User: The target is the chromosomal replication initiator DnaA C-terminal domain-containing protein from Tianweitania sediminis.

Target sequence: MSQPAPPPAPVEVDAPPATRLPDRPKVTPIRTPAMATRQMIAEVAELYGCTFSEVVSDKRQRNIVDARHAAIRAVRTANPHMSLPEIGRIFNRDHSTIFHSLKQPVRAPRRRS

Starting minibinder: GRRRALRRAKRIAKRRFGPYLDPEEERELERAKSARELYRLARRAYRRLRRELRRYPRRSRRSPRYRELERAKERIRQDAAILQAVFPGE

This is the structural model for those sequences.
Amino acid sequence: MSQPAPPPAPVEVDAPPATRLPDRPKVTPIRTPAMATRQMIAEVAELYGCTFSEVVSDKRQRNIVDARHAAIRAVRTANPHMSLPEIGRIFNRDHSTIFHSLKQPVRAPRRRS
Amino acid sequence: GRRRALRRAKRIAKRRFGPYLDPEEERELERAKSARELYRLARRAYRRLRRELRRYPRRSRRSPRYRELERAKERIRQDAAILQAVFPGE
């Protein structure tokens, strides 16, 4: 008796048998580098109690400025080969502003303000 | 202050990469008392997913599941970078 025809997704679909993966439902994928970076900035903003729009804006409220510095650093850390002008375009700032932001001490989120 | 920031970071971690944690890692996430512990957890989950992705046969690397896991691995890498940027002294 020969082996049955190969099943649709045997490789256990997802992984070699010896390894266990999470069995959660799929997460909505992020398809483009720009969308992924935007989401990263939004996550940093959430930690500081503000929004993506505020981070990339000209607003100078303390928590927004702190979030902006942290977000710039997070983008640089996650993308070490991304140029300062490229980062600047994301934050609507020139590269010298990004350079100086990366020199600032990082301030953790303090309190909800 | 710092305590509330940590709780918020744990909530974000649960949302962003919690679905890809095994049960032991989920318990570690819940017990974490510092951003350093969250960072180490994120790095471990990243390495585990990288190992899993390496085990996929070449033809399976175009599958939706492989691509989903690769994007999850990238999401975890980004979250580790966020933790480093926001909590550098921890």
């Amino acid at each position: 008796m020969s082996q049955p025809a190969p099943p649709p997704a045997p490789v256990e679909v997802d992984a070699p048998p010896a390894t266990r993966l999470p069995d959660r439902p799929k997460v909505t994928p992020i398809r483009t580098p720009a969308m992924a970076t935007r989401q990263m900035i939004a996550e940093v903003a959430e930690l500081y109690g503000c929004t993506f729009s505020e981070v990339v804006s000209d607003k100078r409220q303390r928590n927004i400025v702190d979030a902006r510095h942290a977000a710039i650093r997070a983008v640089r850390t996650a993308n070490p080969h991304m140029s300062l002008p490229e980062i600047g375009r994301i934050f609507n700032r020139d590269h010298s502003t990004i350079f100086h932001s990366l020199k600032q001490p990082v301030r953790a989120p303090r309190r909800r303000s | 202050g710092r305590r509330r920031a940590l709780r918020r970071a744990k909530r974000i971690a649960k949302r962003r990469f919690g679905p890809y944690l095994d049960p032991e890692e989920e318990r570690e996430l819940e017990r974490a008392k510092s951003a350093r512990e969250l960072y180490r957890l994120a790095r471990r989950a990243y390495r585990r997913l990288r190992r899993e992705l390496r085990r996929y046969p070449r033809r399976s690397r175009r599958s939706p599941r492989y691509r989903e896991l690769e994007r999850a691995k990238e999401r975890i890498r980004q979250d580790a970078a966020i933790l480093q940027a926001v909590f550098p002294g921890e």

Reply: Every structure and outcome here reflects a computational prediction of the interface, not a laboratory measurement.

User: Does changing the binder's proline 19 to aspartate and arginine 65 to isoleucine weaken or strengthen predicted binding?

Reply: It weakens it greatly. Loop residue Pro19 rests on target Arg24, and Arg65 in helix 4 grazes target Val13 and Leu21. The mutant cannot be placed reliably, leaving the cause unclear.

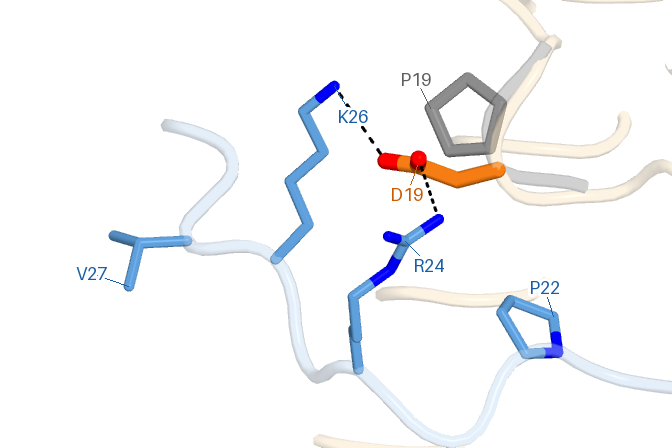
Proline 19 to aspartate near target Pro22, Arg24, Lys26 and Val27, with the old side chain gray, the new orange and target residues blue. Each close-up shows one of several predicted models, with close polar atoms joined by dashes; some don't hold up in repeat predictions, and the text doesn't count them.

User: Would leucine 21 to tyrosine with glutamate 52 to arginine bind less well than the reference, our best design so far?

Reply: No, about as well in the model. The binder shifts, but neither position holds a lasting target contact before or after. The starting design remains the reference.

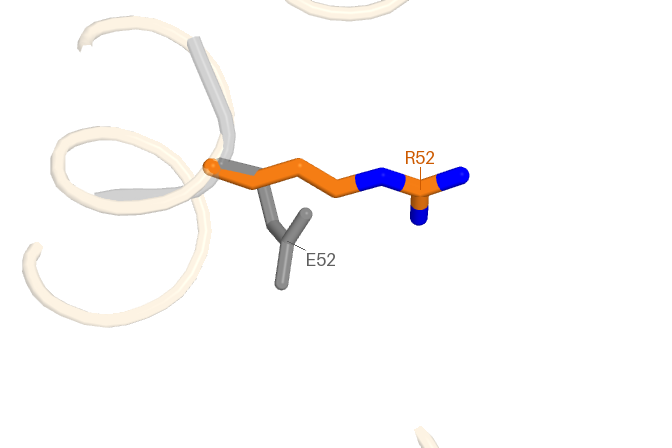
Glutamate 52 to arginine, with the old binder overlaid on the new pose and no target residue close enough to show.

User: Does tyrosine 20 to phenylalanine with alanine 81 to glutamate bind more tightly?

Reply: No, predicted binding is far weaker, with no dependable pose. Tyr20 only brushes target Val27, while Ala81 in helix 4 nestles against target Thr77 and Ala78, where a larger, charged side chain may not fit.

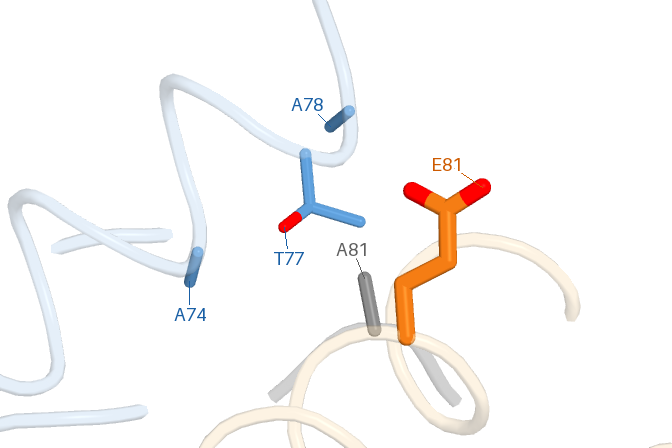
Alanine 81 to glutamate beside target Ala74, Thr77 and Ala78.

User: Is proline 19 to glutamine going to bind worse?

Reply: Yes, it is predicted to. The contact with target Arg24 disappears and the binder shifts. Proline's ring may help shape this loop in the starting design.

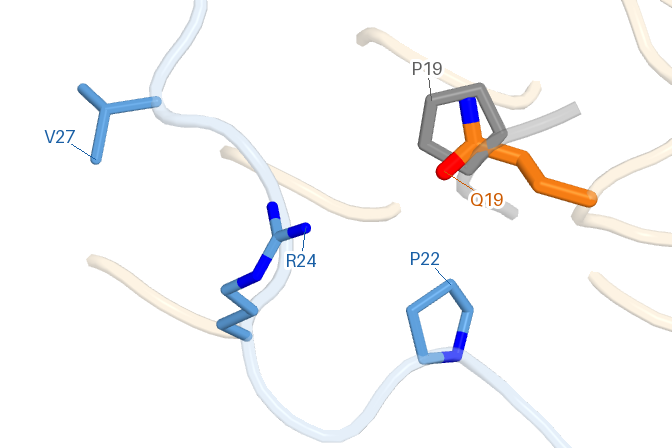
Proline 19 to glutamine near target Pro22, Arg24 and Val27.

User: Should I prioritize arginine 48 to serine with leucine 69 to glutamine?

Reply: No, predicted binding falls sharply and the pose becomes uncertain. Arg48 in helix 3 has no regular target partner and Leu69 only skims target Leu21, so the contacts don't explain this.

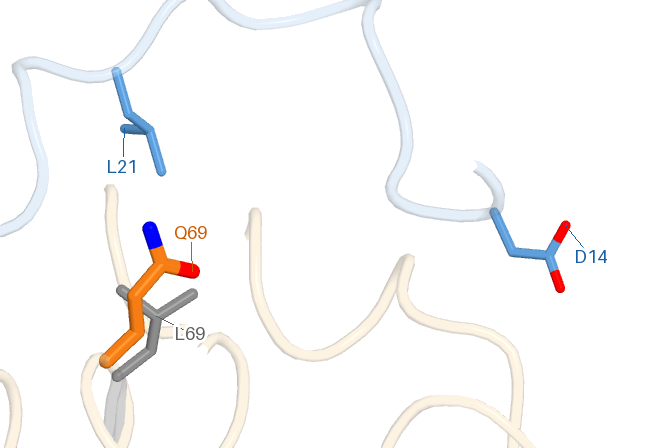
Leucine 69 to glutamine near target Asp14 and Leu21.

User: Does arginine 75 to alanine weaken or strengthen binding?

Reply: It strengthens predicted binding and becomes the reference. Arg75 in helix 4 lightly touches target Val27 and Thr28, whereas alanine has no stable contact. The binder shifts, so removing a long, charged side chain may let it settle better.

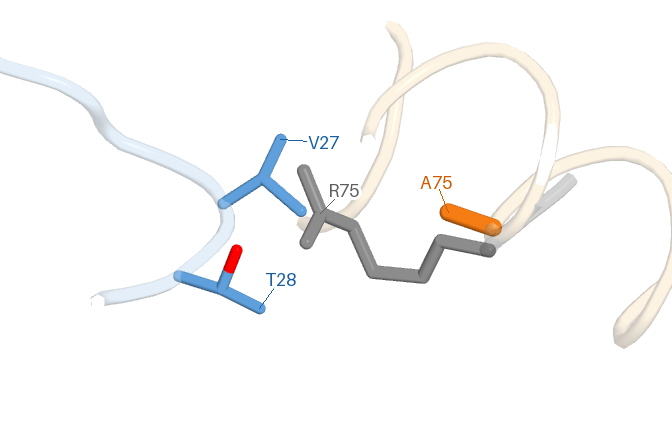
Arginine 75 to alanine near target Val27 and Thr28.

User: Would arginine 8 to lysine with glutamate 68 to leucine bind less well?

Reply: No, it is predicted to bind better, and both substitutions carry forward. In helix 1, Lys8 still lies against target Leu47 and hydrogen-bonds to Glu46's backbone, losing the bond to Leu47's. Leu68 keeps target Pro25 and adds Leu21, plausibly a good nonpolar match. Binder Tyr20, Glu52 and Arg71 also gain contacts, with target Leu21, Thr19 and Pro29 respectively. Neither substitution can be credited alone.

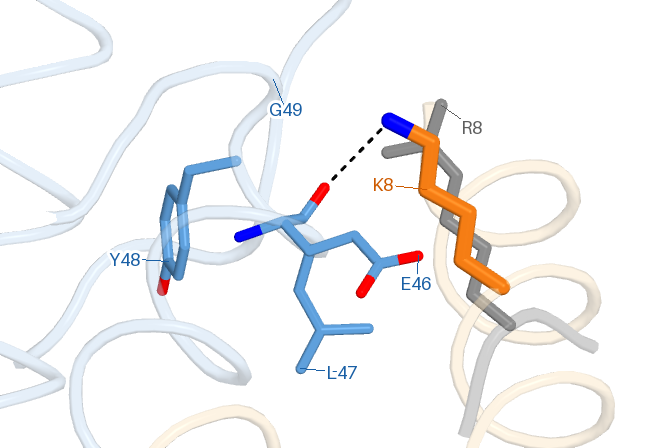
Arginine 8 to lysine beside target Glu46, Leu47, Tyr48 and Gly49.

User: Does glutamate 52 to alanine with isoleucine 82 to alanine bind more tightly?

Reply: No, less tightly in the prediction. Glu52's hydrogen bonds to target Thr19 vanish. Ile82 in helix 4 covers target Met40, Glu43 and Val44, but alanine reaches only Met40. The binder shifts, and either loss could matter.

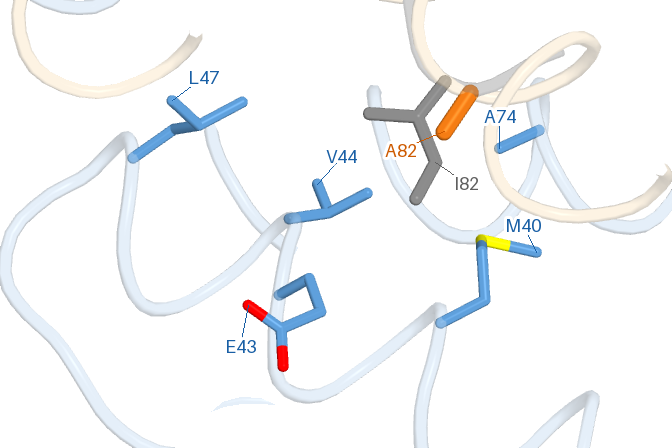
Isoleucine 82 to alanine near target Met40, Glu43, Val44, Leu47 and Ala74.

User: Is isoleucine 12 to lysine with phenylalanine 87 to tyrosine going to bind worse?

Reply: Yes, far worse in the model. Lys12 trades packing against target Glu43, Glu46 and Leu47 for a salt bridge to Glu43. Tyr87 gains target Ala108 and Pro109, but the binder shifts, Lys8 loses its contacts and Arg15 loses its bridge to target Glu46. Helix 1 seems to lose its seating.

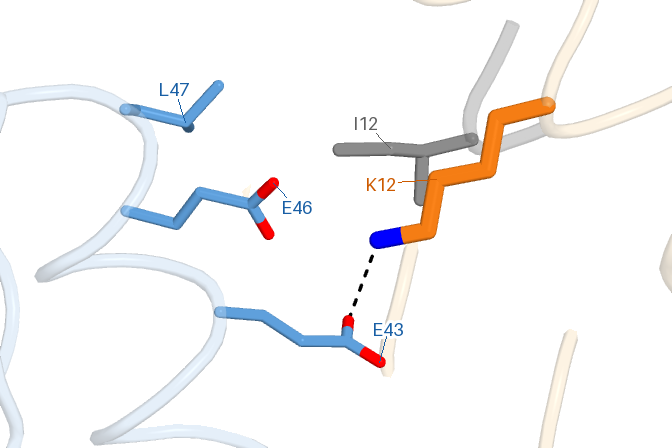
Isoleucine 12 to lysine beside target Glu43, Glu46 and Leu47.

User: Should I prioritize arginine 71 to lysine with alanine 85 to serine?

Reply: No, predicted binding falls. Lys71 loosens the contact with target Pro29. Ser85 stays against target Arg73 and Ala74 and adds a hydrogen bond to Ala70's backbone, which may not repay the cost of burying a hydroxyl.

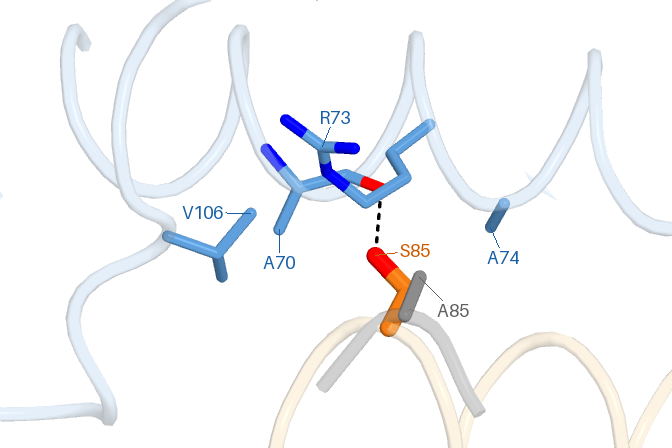
Alanine 85 to serine near target Ala70, Arg73, Ala74 and Val106.

User: Does alanine 5 to valine with arginine 48 to tyrosine weaken or strengthen binding?

Reply: It weakens predicted binding severely, leaving no trustworthy pose. Ala5 sits against target Pro109, and Arg48 now hydrogen-bonds to target Thr19. Crowding the first or losing the second could be responsible.

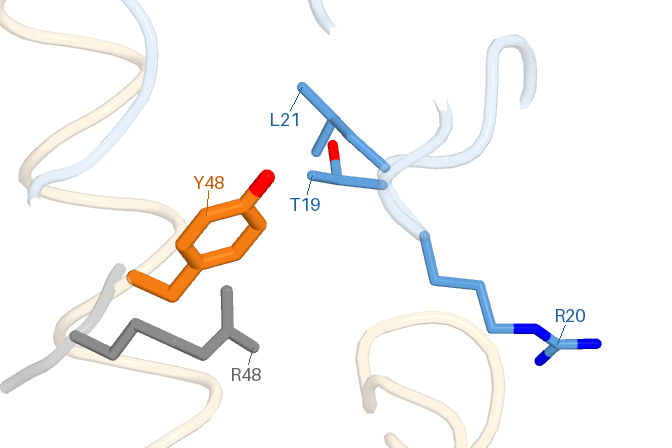
Arginine 48 to tyrosine near target Thr19, Arg20 and Leu21.

User: Would arginine 65 to glutamate with isoleucine 82 to valine bind less well?

Reply: Yes, much less well by prediction. Glutamate cannot donate Arg65's hydrogen bond to the backbone of target Thr19, and binder residues 20, 65 and 68 all loosen from target Leu21. The shorter Val82 keeps target Met40 and Val44 but misses Glu43. Two regions suffer together.

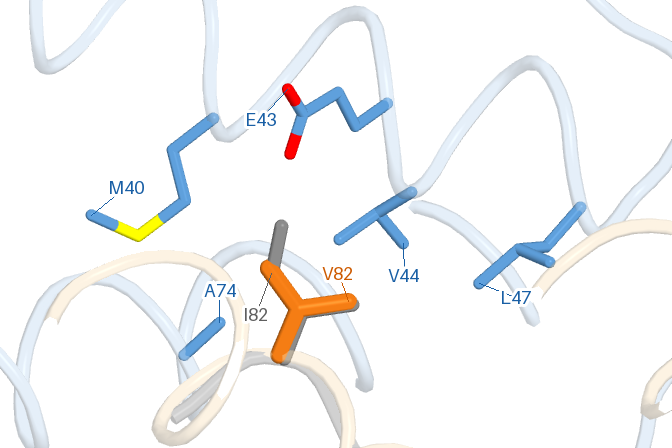
Isoleucine 82 to valine near target Met40, Glu43, Val44, Leu47 and Ala74.

User: Does arginine 2 to serine with aspartate 22 to threonine bind more tightly?

Reply: Yes, in the model, making it the new reference. Ser2 gives up a faint touch on target Pro109, while loop residue Thr22 gains target Ala18. Binder Glu52 and Leu69 lose contacts with target Thr19 and Leu21 respectively, so the contacts only partly explain the gain.

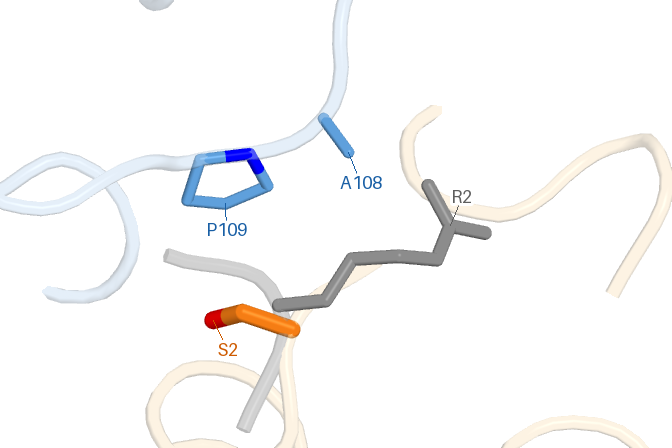
Arginine 2 to serine near target Ala108 and Pro109.

User: Is proline 23 to glycine with valine 86 to leucine going to bind worse?

Reply: Yes, predicted binding is far worse. Gly23 largely releases target Arg20 and may loosen helix 2. Val86 fits among target Leu47, Tyr48 and Pro109, whereas leucine keeps only Tyr48 and reaches Ala70, suggesting a shape mismatch.

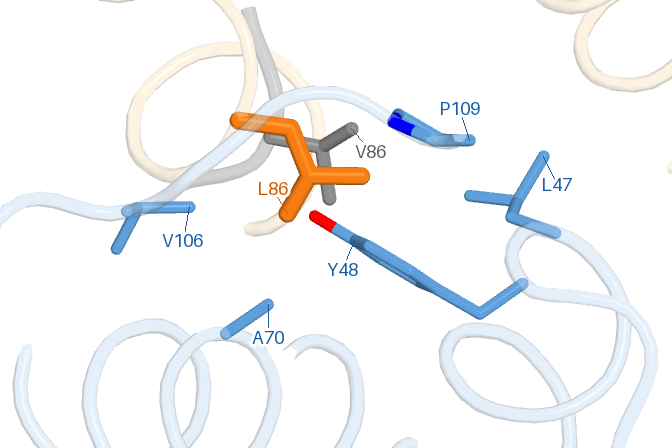
Valine 86 to leucine among target Leu47, Tyr48, Ala70, Val106 and Pro109.

User: Should I prioritize glutamine 78 to glutamate?

Reply: There's no particular reason to, as predicted binding holds steady. This helix 4 residue stays on target Met40 and exchanges a hydrogen bond to Ala36's backbone for a salt bridge with Arg31, apparently an even trade. The reference stands.

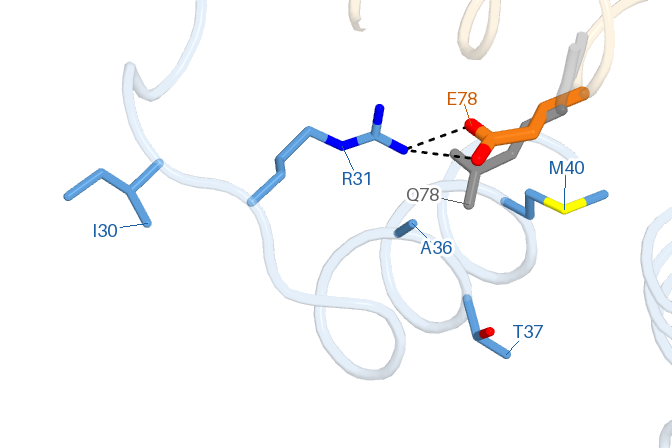
Glutamine 78 to glutamate near target Ile30, Arg31, Ala36, Thr37 and Met40.

User: Does alanine 9 to valine with alanine 81 to proline weaken or strengthen binding?

Reply: Predicted binding weakens drastically, with no convincing placement. Ala9 just reaches target Leu47. Proline could distort helix 4 where Ala81 meets target Thr77 and Ala78. Both replacements of Ala81 accompany large losses, though neither comes alone.

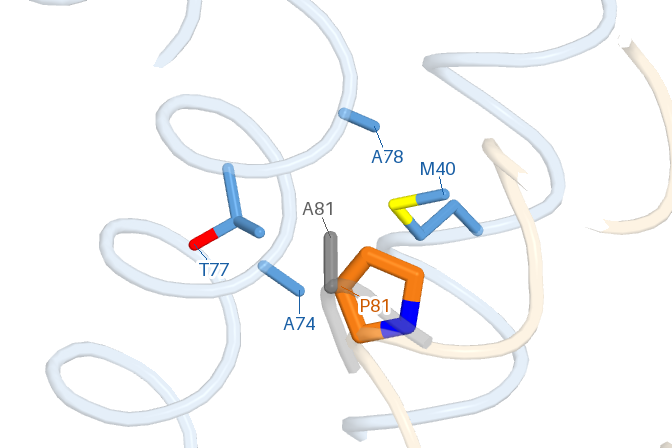
Alanine 81 to proline near target Met40, Ala74, Thr77 and Ala78.

User: Would proline 19 to aspartate with leucine 68 to tryptophan bind less well?

Reply: No, predicted binding improves, and this becomes the reference. Leu68 by now only grazes target Leu21, while tryptophan's broad ring spans Leu21 and Pro25. Asp19 has just glancing contacts where proline rested on target Pro22. Binder Arg15 gains a bridge to target Glu43, and Glu52 regains Thr19's backbone. Trp68 is a plausible but unproven driver, and proline 19 is evidently replaceable in this setting.

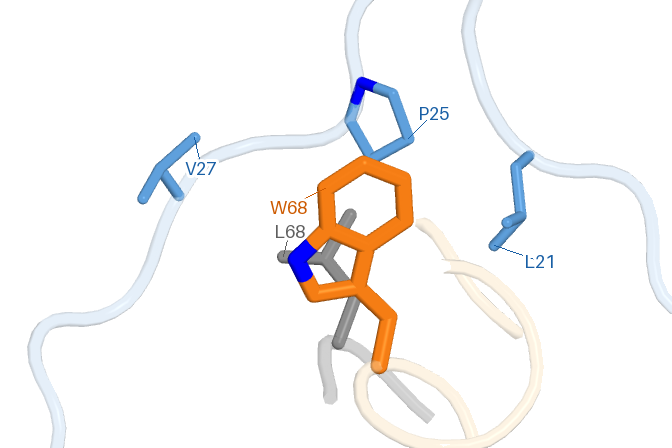
Leucine 68 to tryptophan beside target Leu21, Pro25 and Val27.

User: Does arginine 71 to alanine with glutamine 78 to glutamate bind more tightly?

Reply: No, about equally in the prediction, so the reference stays. Ala71 settles on target Pro29, replacing arginine's slight contacts with Thr28 and Ile30. Glu78 again pairs with target Arg31, but binder Arg16 now approaches that same positive charge, perhaps offsetting any gain.

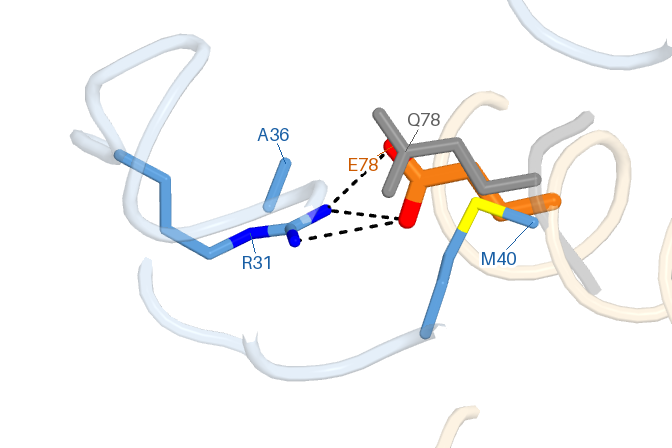
Glutamine 78 to glutamate near target Arg31, Ala36 and Met40.

User: Is arginine 11 to lysine with isoleucine 12 to threonine going to bind worse?

Reply: Yes, far worse by prediction. Lys11 loses the salt bridge to target Glu46, and the smaller, polar Thr12 keeps target Glu43 but loses Glu46 and Leu47. The binder shifts, as with Lys12, suggesting that nonpolar bulk helps here, though neither substitution is isolated.

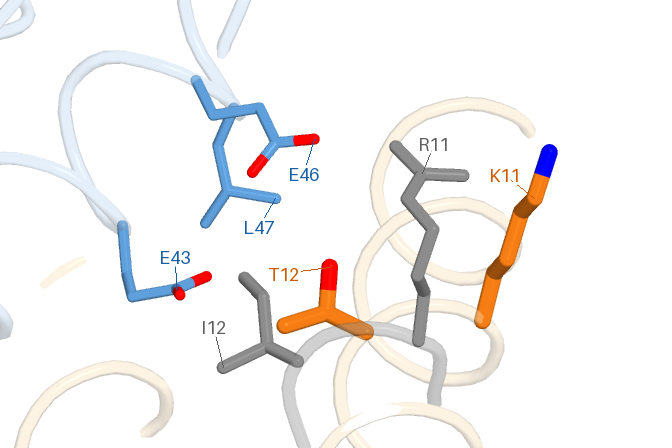
Arginine 11 to lysine and isoleucine 12 to threonine beside target Glu43, Glu46 and Leu47.

User: Which design is best overall, and what does this target want?

Reply: The best carries Ser2, Lys8, Asp19, Thr22, Trp68 and Ala75. It is predicted to bind far better than the start, with a confidently modelled interface.

Its sequence: GSRRALRKAKRIAKRRFGDYLTPEEERELERAKSARELYRLARRAYRRLRRELRRYPRRSRRSPRYRWLERAKEAIRQDAAILQAVFPGE

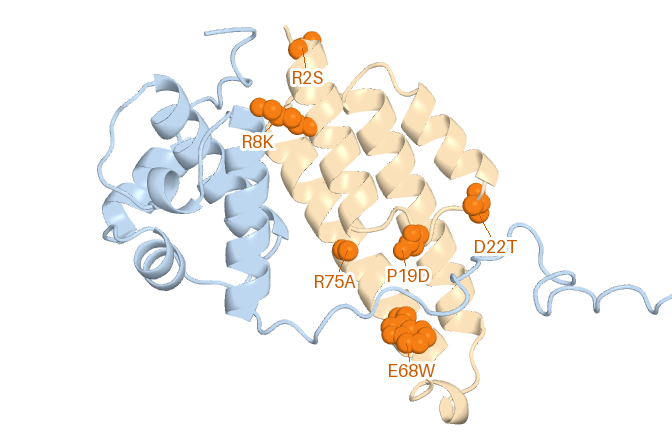
The whole final complex, with the target pale blue, the binder pale orange and side chains that differ from the start as orange spheres.

On binder helix 1, the predictions favor nonpolar Ile12 against target Glu43, Glu46 and Leu47, with positive residues at 8, 11, 15 and 16 engaging the glutamates. On helix 4, they favor Ile82 over target Met40 and Val44, small alanines at 81 and 85, and Val86 among target Leu47, Tyr48 and Pro109. The target's loop appears to want hydrogen-bond partners for Thr19, supplied by binder Arg48, Glu52 and Arg65, and a broad nonpolar side chain at 68 across Leu21 and Pro25. Alanine is preferred to arginine at 75, while 78 accepts glutamine or glutamate.

The predictions argue against shrinking Ile82, making position 12 polar, enlarging residues 81, 85 or 86, and replacing Arg48 or Arg65, although these warnings all rest on paired substitutions. They favor preserving close packing over adding a salt bridge or hydrogen bond.